The binder, a nanobody, covers a mixed surface on an SRPBCC domain-containing protein from Alphaproteobacteria: an acidic loop, strands bearing tyrosine and histidine, and a helical stretch with both nonpolar and acidic side chains. Its third binding loop, CDR3, makes most of the starting contacts, with CDR1 and CDR2 alongside.

Target sequence: MTDIRKIENPFFVKVERDFDASVETVFDAWLDGKNVGNWLFATPDGIMKEVDVDPREGGRFIIGEQRGEEYARHVGRYHLIDKPKKIIFSYYYETGDEDELESNVVIEFKATEQGCSIILTHEMDDVYAEYEESAINGWTMIFDGLDAIL

Starting nanobody: QVQLVESGGGLVQAGDSLRLSCAASGRFLGNVYVGWFRQALGKEREFVAVIRWRRGRPYYTDSVKGRFTISRDNAKNTVYLQMNSLKPEDTAVYYCARWIDVRDPLFSDGPDKIYWGQGTQVTVSS

Co-folded model of the target and the binder:
């Protein structure tokens, strides 16, 4: 596990979701550079332009989507890849002027009778606390996208 | 919770200077903007100046460029507006404001929440 950025005053958002695919299939989808851009940080009307994933501890990812006139670029780093149990990555949203604050994402996977359950914990600076509902909705949309490709 | 307290307003003559202060409770990090808005009697609240807390250039409305300077003191959690060469047209209640500019689409349905101070009156007589 590589070092992750310590957030002095953390705020946490937790989202849980069940999937009908095996834990191995769901886990691997997060690291699959061929397909991850079809759902992670993807939006219905966006055109994915950059999907550059180095799926190892310390590896970087870049997911860049053209959304009309704006280019949405999520830049991250994997800190833990413990297959099939757990992934930790950090990421920031690149704005060109000053990037948004980096945050940490912990994803825990459990096998279930029907497939797999994810618990995702998004750790942010508490200046984002007013965005709790938005973060839940955003991850839910992303999980809907994941479900559609499984 | 974020609370903003303005001070430094008053009655001055055209050509004078004033320095407004905005002291904040809570933390300012990264993508937090702190700025000044003003509202003249019978008019809408208008943007005056803004600075990003961590890094970035200040931005000003055209009518105050070269006369007003926004600055910050991170150790005191305070933002200042230095107002030079004041004109009667600058008469208004000046409000400090704080917000986060969140562009990440993960938060696309988030609130556009601006925290406002109570305001401080600036009156410039001719």
């Amino acid at each position: 596990m590589t070092d992750i950025r310590k957030i002095e005053n953390p705020f946490f958002v937790k989202v849980e979701r069940d999937f009908d695919a095996s834990v191995e299939t769901v886990f691997d989808a997060w690291l699959d550079g061929k397909n991850v851009g079809n759902w992670l940080f993807a939006t219905p009307d966006g055109i994915m332009k950059e999907v550059d994933v180095d799926p190892r501890e310390g590896g970087r990812f870049i997911i860049g989507e053209q959304r009309g006139e704006e280019y949405a670029r999520h830049v991250g780093r994997y800190h833990l890849i413990d297959k099939p149990k757990k992934i930790i990555f950090s990421y920031y949203y690149e704005t060109g002027d000053e990037d948004e604050l980096e945050s940490n994402v912990v994803i825990e996977f459990k096998a279930t009778e029907q497939g797999c359950s994810i618990i995702l914990t998004h750790e942010m600076d508490d200046v984002y606390a007013e965005y709790e509902e938005s973060a839940i909705n955003g991850w839910t949309m992303i999980f809907d996208g994941l479900d559609a490709i499984l | 919770q974020v609370q903003l307290v303005e001070s430094g307003g008053g009655l001055v003559q055209a050509g004078d200077s004033l320095r407004l202060s905005c002291a904040a409770s809570g933390r300012f990090l990264g993508n937090v903007y702190v700025g000044w808005f003003r509202q003249a009697l019978g008019k809408e609240r208008e943007f005056v100046a803004v600075i990003r807390w961590r890094r970035g250039r200040p931005y000003y409305t055209d009518s105050v460029k070269g006369r007003f300077t926004i600055s910050r003191d991170n150790a005191k959690n305070t933002v200042y507006l230095q107002m030079n060469s004041l004109k009667p047209e600058d008469t208004a209640v000046y409000y400090c404001a704080r917000w986060i500019d969140v562009r990440d689409p993960l938060f696309s349905d988030g609130p556009d929440k601006i925290y406002w101070g109570q305001g401080t009156q600036v009156t410039v007589s001719s």

All structures and effects on binding described here are computed, not measured. Residues are numbered sequentially along each chain, not by an antibody scheme, and belong to the binder unless assigned to the target. Each mutant is made from the current lead, the best design so far.

## Position 98

Is binding to the target worse or better with histidine in place of Arg98?

Prediction: Far worse. Arg98, in CDR3, only grazes target Val127 and Glu130, yet the histidine mutant has no reliable placement on the target. Such light contacts do not explain the loss, although a long, positive side chain may suit the acidic surroundings better than a shorter, mostly neutral ring.

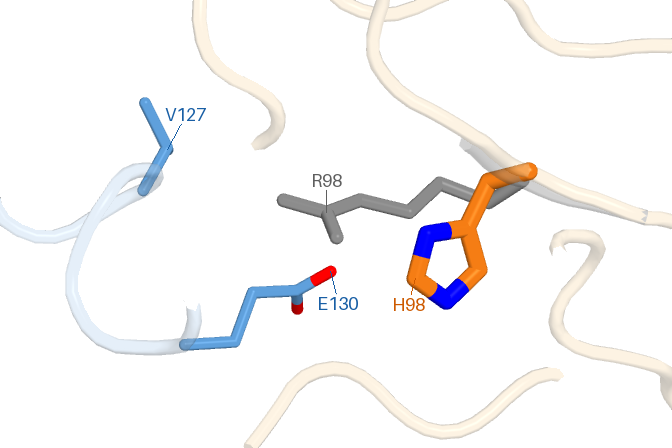
Histidine (orange) in place of Arg98 (gray), overlaid on the earlier design's pose, with target Val127 and Glu130 (blue). Dashes in these pictures mark polar contacts in a single prediction; only those that persist from model to model count as bonds in the text.

## Position 27

Does tyrosine in place of Arg27 disrupt association with the target?

Prediction: Yes, severely. In CDR1, Arg27 rests against target Asn9 and forms a salt bridge with target Asp126. With tyrosine, no convincing bound arrangement emerges, plausibly because an uncharged ring cannot replace that bridge.

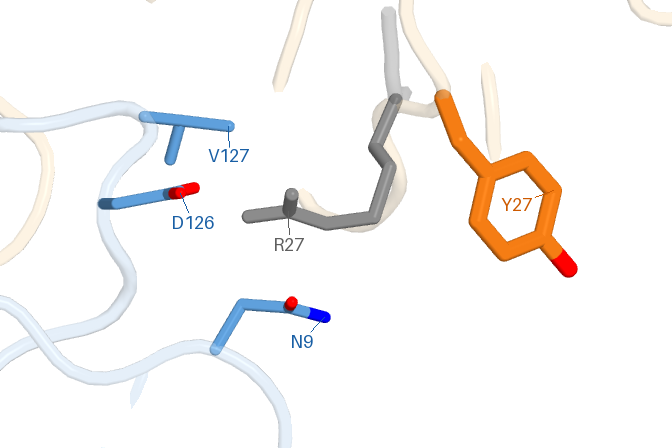
Tyrosine in place of Arg27, overlaid on the earlier design's pose, with target Asn9, Asp126 and Val127.

## Positions 29, 103, 104 and 111

Is it favorable for binding to put isoleucine in place of Leu29, glutamine in place of Arg103, serine in place of Asp104 and valine in place of Pro111?

Prediction: No, unfavorable. Leu29 in CDR1 hardly meets the target, but in CDR3, Arg103 lies against target Tyr93, Asp104 hydrogen-bonds to target His74 and Tyr91, and Pro111 rests on target Tyr131. The mutant's placement is uncertain, and no single mutation can be blamed.

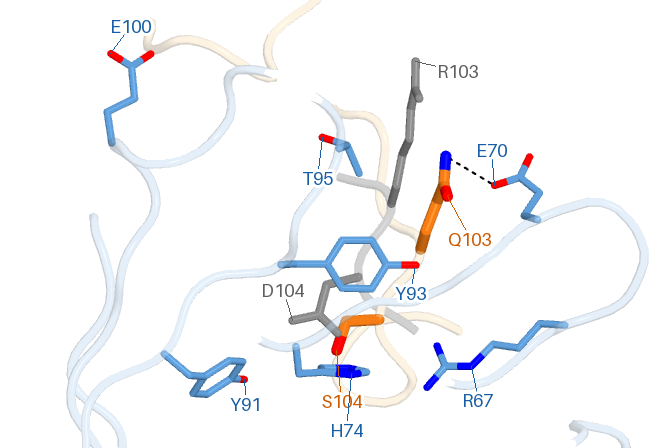
Glutamine in place of Arg103 and serine in place of Asp104, with target His74, Tyr91, Tyr93 and Glu100.

## Position 104

In which direction, if any, does binding move with tryptophan in place of Asp104?

Prediction: Downward. Tryptophan removes a like-charge encounter with target Glu100, but the mutant cannot be placed with confidence. The small aspartate's hydrogen bonds to target His74 and Tyr91 probably outweigh that repulsion.

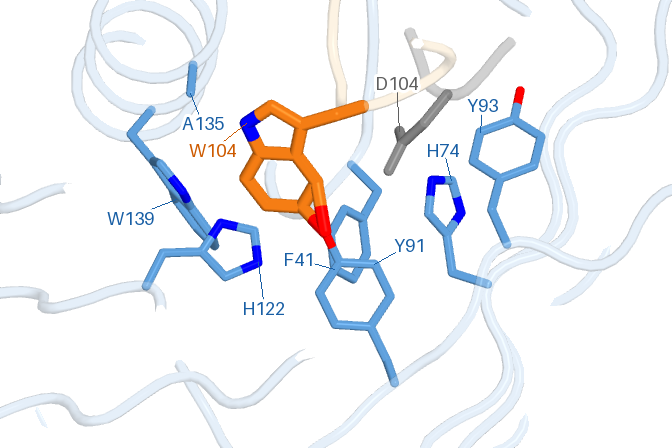
Tryptophan in place of Asp104, with target His74, Tyr91, Tyr93 and Trp139.

## Position 58

With threonine in place of Pro58, does the binder become less sticky toward the target?

Prediction: No, stickier, and this mutant replaces the starting design as the current lead. Neither residue at this CDR2 position keeps contact with the target, so contacts do not explain the gain. Releasing proline's backbone constraint may help the loop settle.

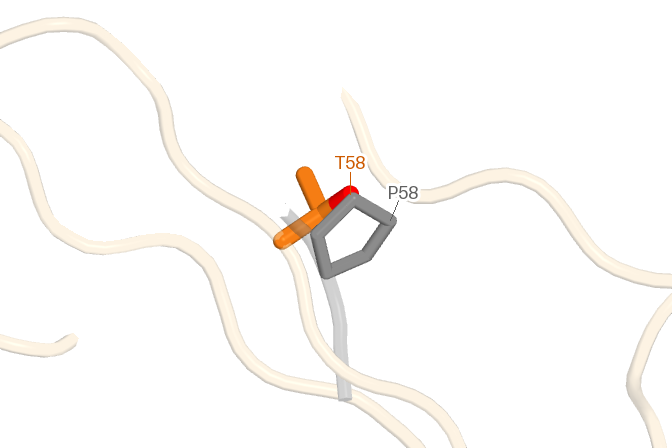
Threonine in place of Pro58, with no target residue close enough to be drawn.

## Position 31

Does proline in place of Asn31 make this a better binder?

Prediction: No, it is about the same, and the mutation is not kept. Asn31 in CDR1 hydrogen-bonds to target Tyr128, whereas proline only brushes target Leu101 and Tyr128. That hydrogen bond appears dispensable.

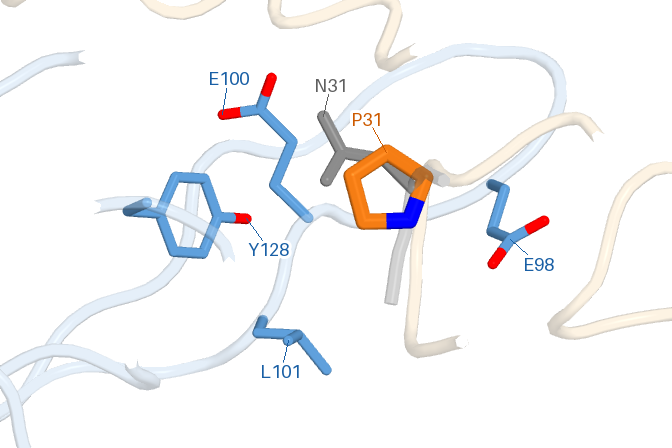
Proline in place of Asn31, with target Glu98, Glu100, Leu101 and Tyr128.

## Positions 104 to 107

Is binding worse or better with arginine in place of Asp104, histidine in place of Pro105, and tyrosine in place of both Leu106 and Phe107?

Prediction: Far worse. In the current lead, Asp104 and Pro105 meet the target's strands, Leu106 lies against target Gly138 and Trp139, and Phe107 nestles among target Met124, Tyr131, Ser134 and Ala135. The mutant finds no dependable fit, perhaps because four larger side chains overfill this surface.

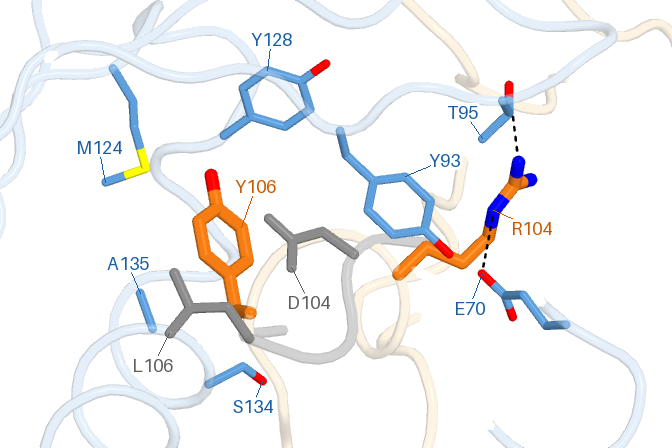
Tyrosine in place of Leu106 and arginine in place of Asp104, with target Glu70, Tyr93, Met124 and Tyr128.

## Positions 31, 52, 109 and 111

Is association disrupted by glycine in place of Asn31, serine in place of Arg52, glutamate in place of Asp109 and valine in place of Pro111?

Prediction: Yes, it weakens. In CDR2, Ser52 offers target Glu98 a hydrogen bond instead of a salt bridge. Gly31 loses the hydrogen bond to target Tyr128, Glu109 loses those to target Ser134 and Asn137, and Val111 still touches target Tyr131. The binder also shifts, drawing Val102 and Arg103 off the target's tyrosines. The individual effects cannot be separated.

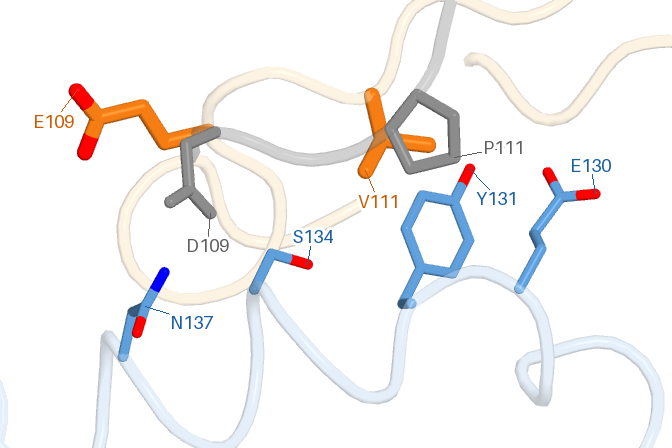
Valine in place of Pro111 and glutamate in place of Asp109, with target Glu130, Tyr131, Ser134 and Asn137.

## Position 29

Could you say whether alanine in place of Leu29 is favorable for binding?

Prediction: Yes, favorable, and this becomes the current lead. Leucine presses against target Asp125, which alanine scarcely reaches. Arg27 gains a salt bridge to that aspartate, while target Asp99 gains a salt bridge from Arg54 and a hydrogen bond to its backbone from Arg52. The smaller side chain may let these charged partners approach.

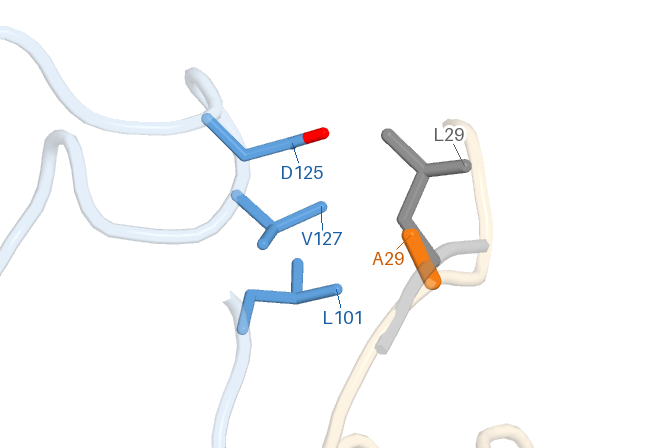
Alanine in place of Leu29, with target Leu101, Asp125 and Val127.

## Position 52

Which way, if any, does binding change with lysine in place of Arg52?

Prediction: Neither way appreciably, so arginine stays. Lysine still touches target Glu98, but the salt bridge moves from there to target Asp97. Elsewhere, Asn31 and Pro105 gain packing while Arg54, Arg55 and Arg103 lose salt bridges. The acidic loop seems to accept either positive residue.

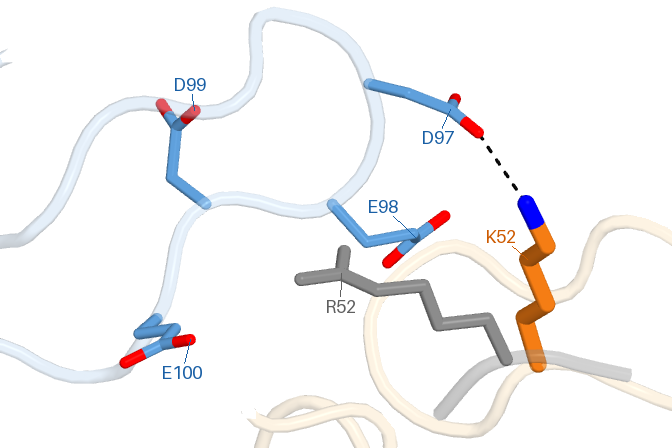
Lysine in place of Arg52, with target Asp97, Glu98, Asp99 and Glu100.

## Positions 27, 30, 54 and 106

Does the binder become less sticky with methionine in place of Arg27, lysine in place of Gly30, leucine in place of Arg54 and phenylalanine in place of Leu106?

Prediction: Yes, much less sticky. The mutations remove arginines that pair with target Asp125, Asp126 and Asp99, and enlarge residues beside target Leu101 and Trp139. No trustworthy bound arrangement remains, and lost salt bridges, crowding or both could be responsible.

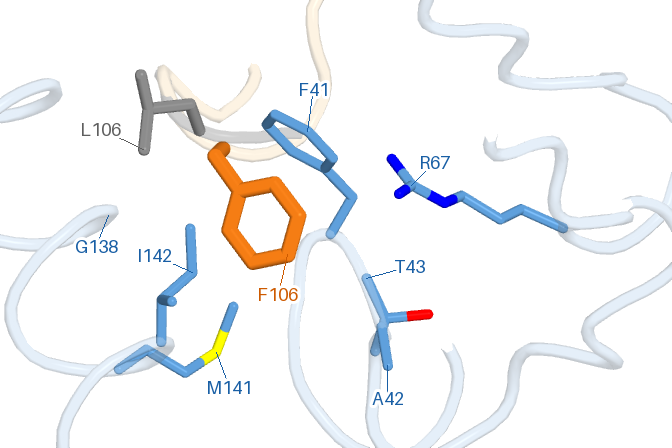
Phenylalanine in place of Leu106, with target Phe41, Thr43, Gly138 and Met141.

## Positions 27, 57, 107 and 110

Is this a better binder with lysine in place of Arg27, tyrosine in place of both Arg57 and Phe107, and leucine in place of Gly110?

Prediction: No, a far worse one. Lys27 keeps the charge but loses the bridges to target Asp125 and Asp126, and Tyr57 in CDR2 lets go of target Asp97 and Glu98. Tyr107 retains phenylalanine's neighbors, while Leu110 trades a backbone hydrogen bond to target Ser134 for contact with target Tyr131. Lost charge pairing is a plausible cause, though no mutation is isolated.

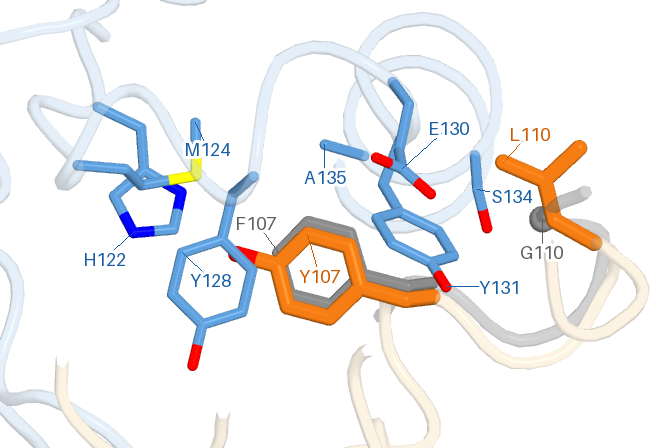
Tyrosine in place of Phe107 and leucine in place of Gly110, with target Met124, Tyr131, Ser134 and Ala135.

## Positions 102, 106, 108 and 110

Is binding worse or better with leucine in place of Val102, isoleucine in place of Leu106, arginine in place of Ser108 and alanine in place of Gly110?

Prediction: Better, and all four CDR3 mutations enter the current lead. Leu102 preserves contact with target Tyr128 and Tyr131, as Ile106 does with target Gly138 and Trp139. Arg108 reaches target Pro44 and Met141, where serine has no lasting partner, and Ala110 exchanges the backbone bond to target Ser134 for packing against target Tyr131. Broader packing may explain the gain, but the credit belongs to the group.

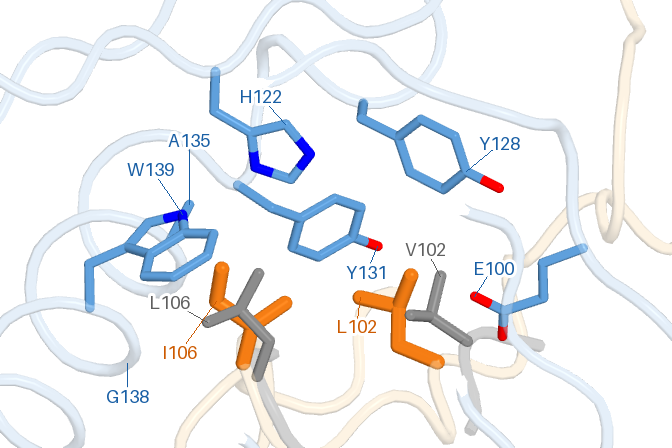
Isoleucine in place of Leu106 and leucine in place of Val102, with target Tyr128, Tyr131, Gly138 and Trp139.

## Position 54

Does serine in place of Arg54 disrupt association?

Prediction: No, it is essentially unaffected, and the current lead stands. Arg54 lies along target Asp99, Glu100 and Leu101 and pairs with the aspartate, which serine merely skims. New contacts elsewhere, including a salt bridge from Arg52 to target Glu100, may compensate.

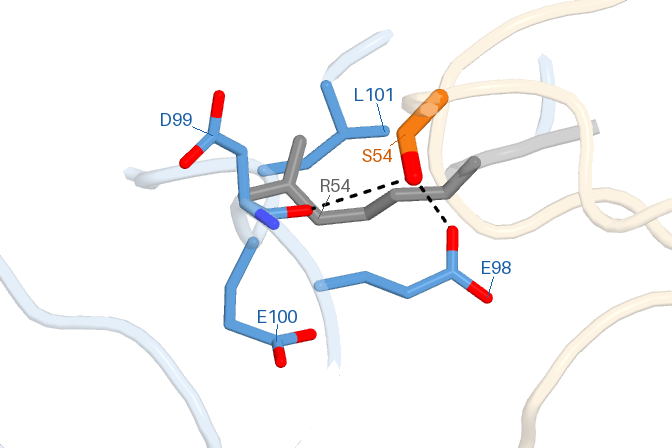
Serine in place of Arg54, with target Glu98, Asp99, Glu100 and Leu101.

## Position 111

Is phenylalanine in place of Pro111 a favorable change for binding?

Prediction: No, unfavorable. Proline now only grazes target Tyr131 and Ser134, and phenylalanine just brushes the tyrosine. Farther away, Tyr33 loses its hydrogen bond to target Glu98. The local contacts explain little, but proline may help hold CDR3 in shape.

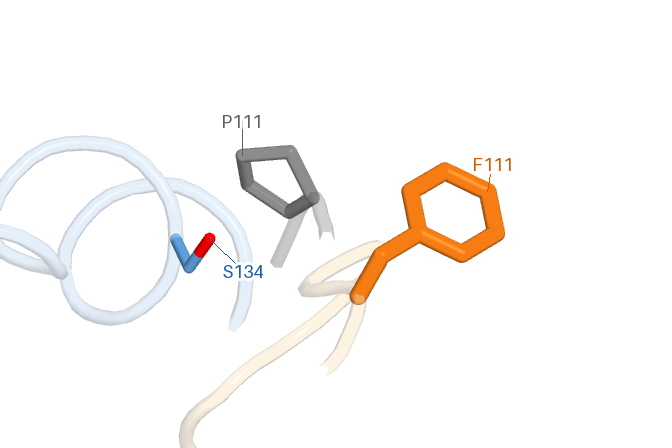
Phenylalanine in place of Pro111, with target Ser134.

## Position 107

In which direction, if any, does valine in place of Phe107 move binding?

Prediction: Sharply downward. The phenylalanine ring sits against target Tyr128, Tyr131 and Ala135, while valine reaches only the alanine. A short, branched side chain probably leaves this aromatic patch underfilled.

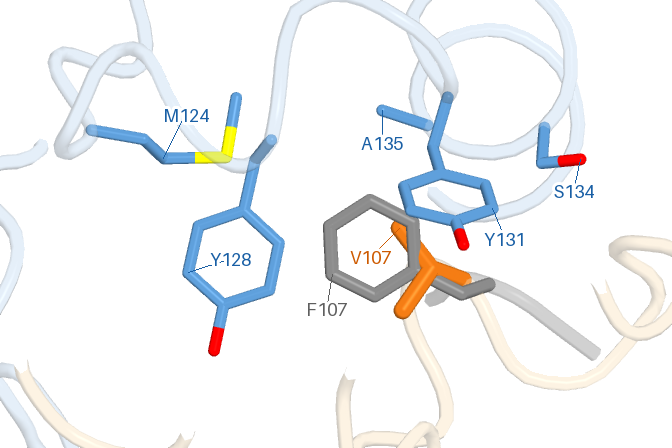
Valine in place of Phe107, with target Met124, Tyr128, Tyr131 and Ala135.

## Position 30

With tryptophan in place of Gly30, does the binder become less sticky?

Prediction: Yes, far less sticky. Glycine hardly touches target Leu101, whereas tryptophan presses on target Leu101 and Arg5. However, Tyr33, Arg52 and Arg54 lose hydrogen bonds to the acidic loop, and Arg54 comes near the like charge of target Arg5. The added bulk seems to cost more in displaced contacts than it contributes.

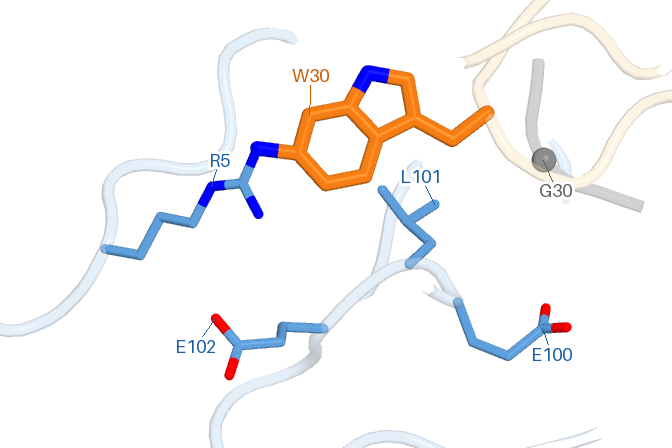
Tryptophan in place of Gly30, with target Arg5, Glu100, Leu101 and Glu102.

## What this target wants

The best design carries alanine in place of Leu29, threonine in place of Pro58, leucine in place of Val102, isoleucine in place of Leu106, arginine in place of Ser108 and alanine in place of Gly110. Its predicted binding is far better than the starting design's, with moderate confidence in the modelled interface.

Final nanobody: QVQLVESGGGLVQAGDSLRLSCAASGRFAGNVYVGWFRQALGKEREFVAVIRWRRGRTYYTDSVKGRFTISRDNAKNTVYLQMNSLKPEDTAVYYCARWIDLRDPIFRDAPDKIYWGQGTQVTVSS

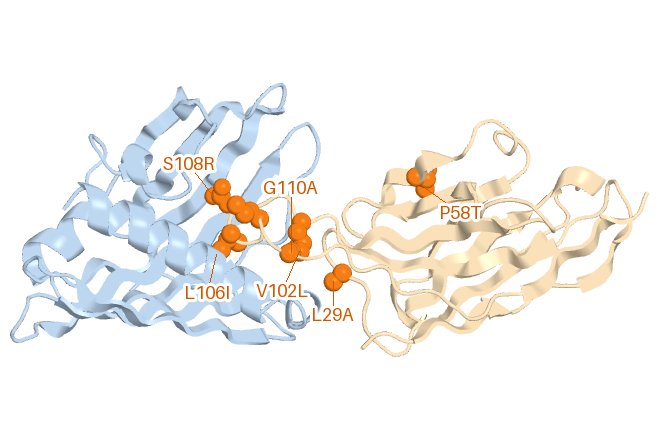
The whole final complex, with the target pale blue, the binder pale orange and side chains that differ from the start as orange spheres.

The predictions favor a CDR3 that covers the target's helical stretch with nonpolar side chains: phenylalanine at 107, supported by aliphatic residues at 100, 102 and 106. Against the strands, they favor the small, hydrogen-bonding Asp104, flanked by Arg103 and Pro105. Arg108 and Ala110 extend the packing, though their benefit is seen only within a group.

Around this core, the predictions favor positive side chains facing the target's acids: Arg27 at target Asp125 and Asp126, Arg98, which now pairs with target Glu130, and arginine or lysine at 52 against the acidic loop. Alanine at 29 and threonine at 58 appear to help indirectly, while positions 31 and 54 tolerate the single mutations tried. The changes to avoid, by these predictions, are replacing Arg27 or Arg98, shrinking Phe107, and putting bulky aromatic residues at 30, 104 or 111.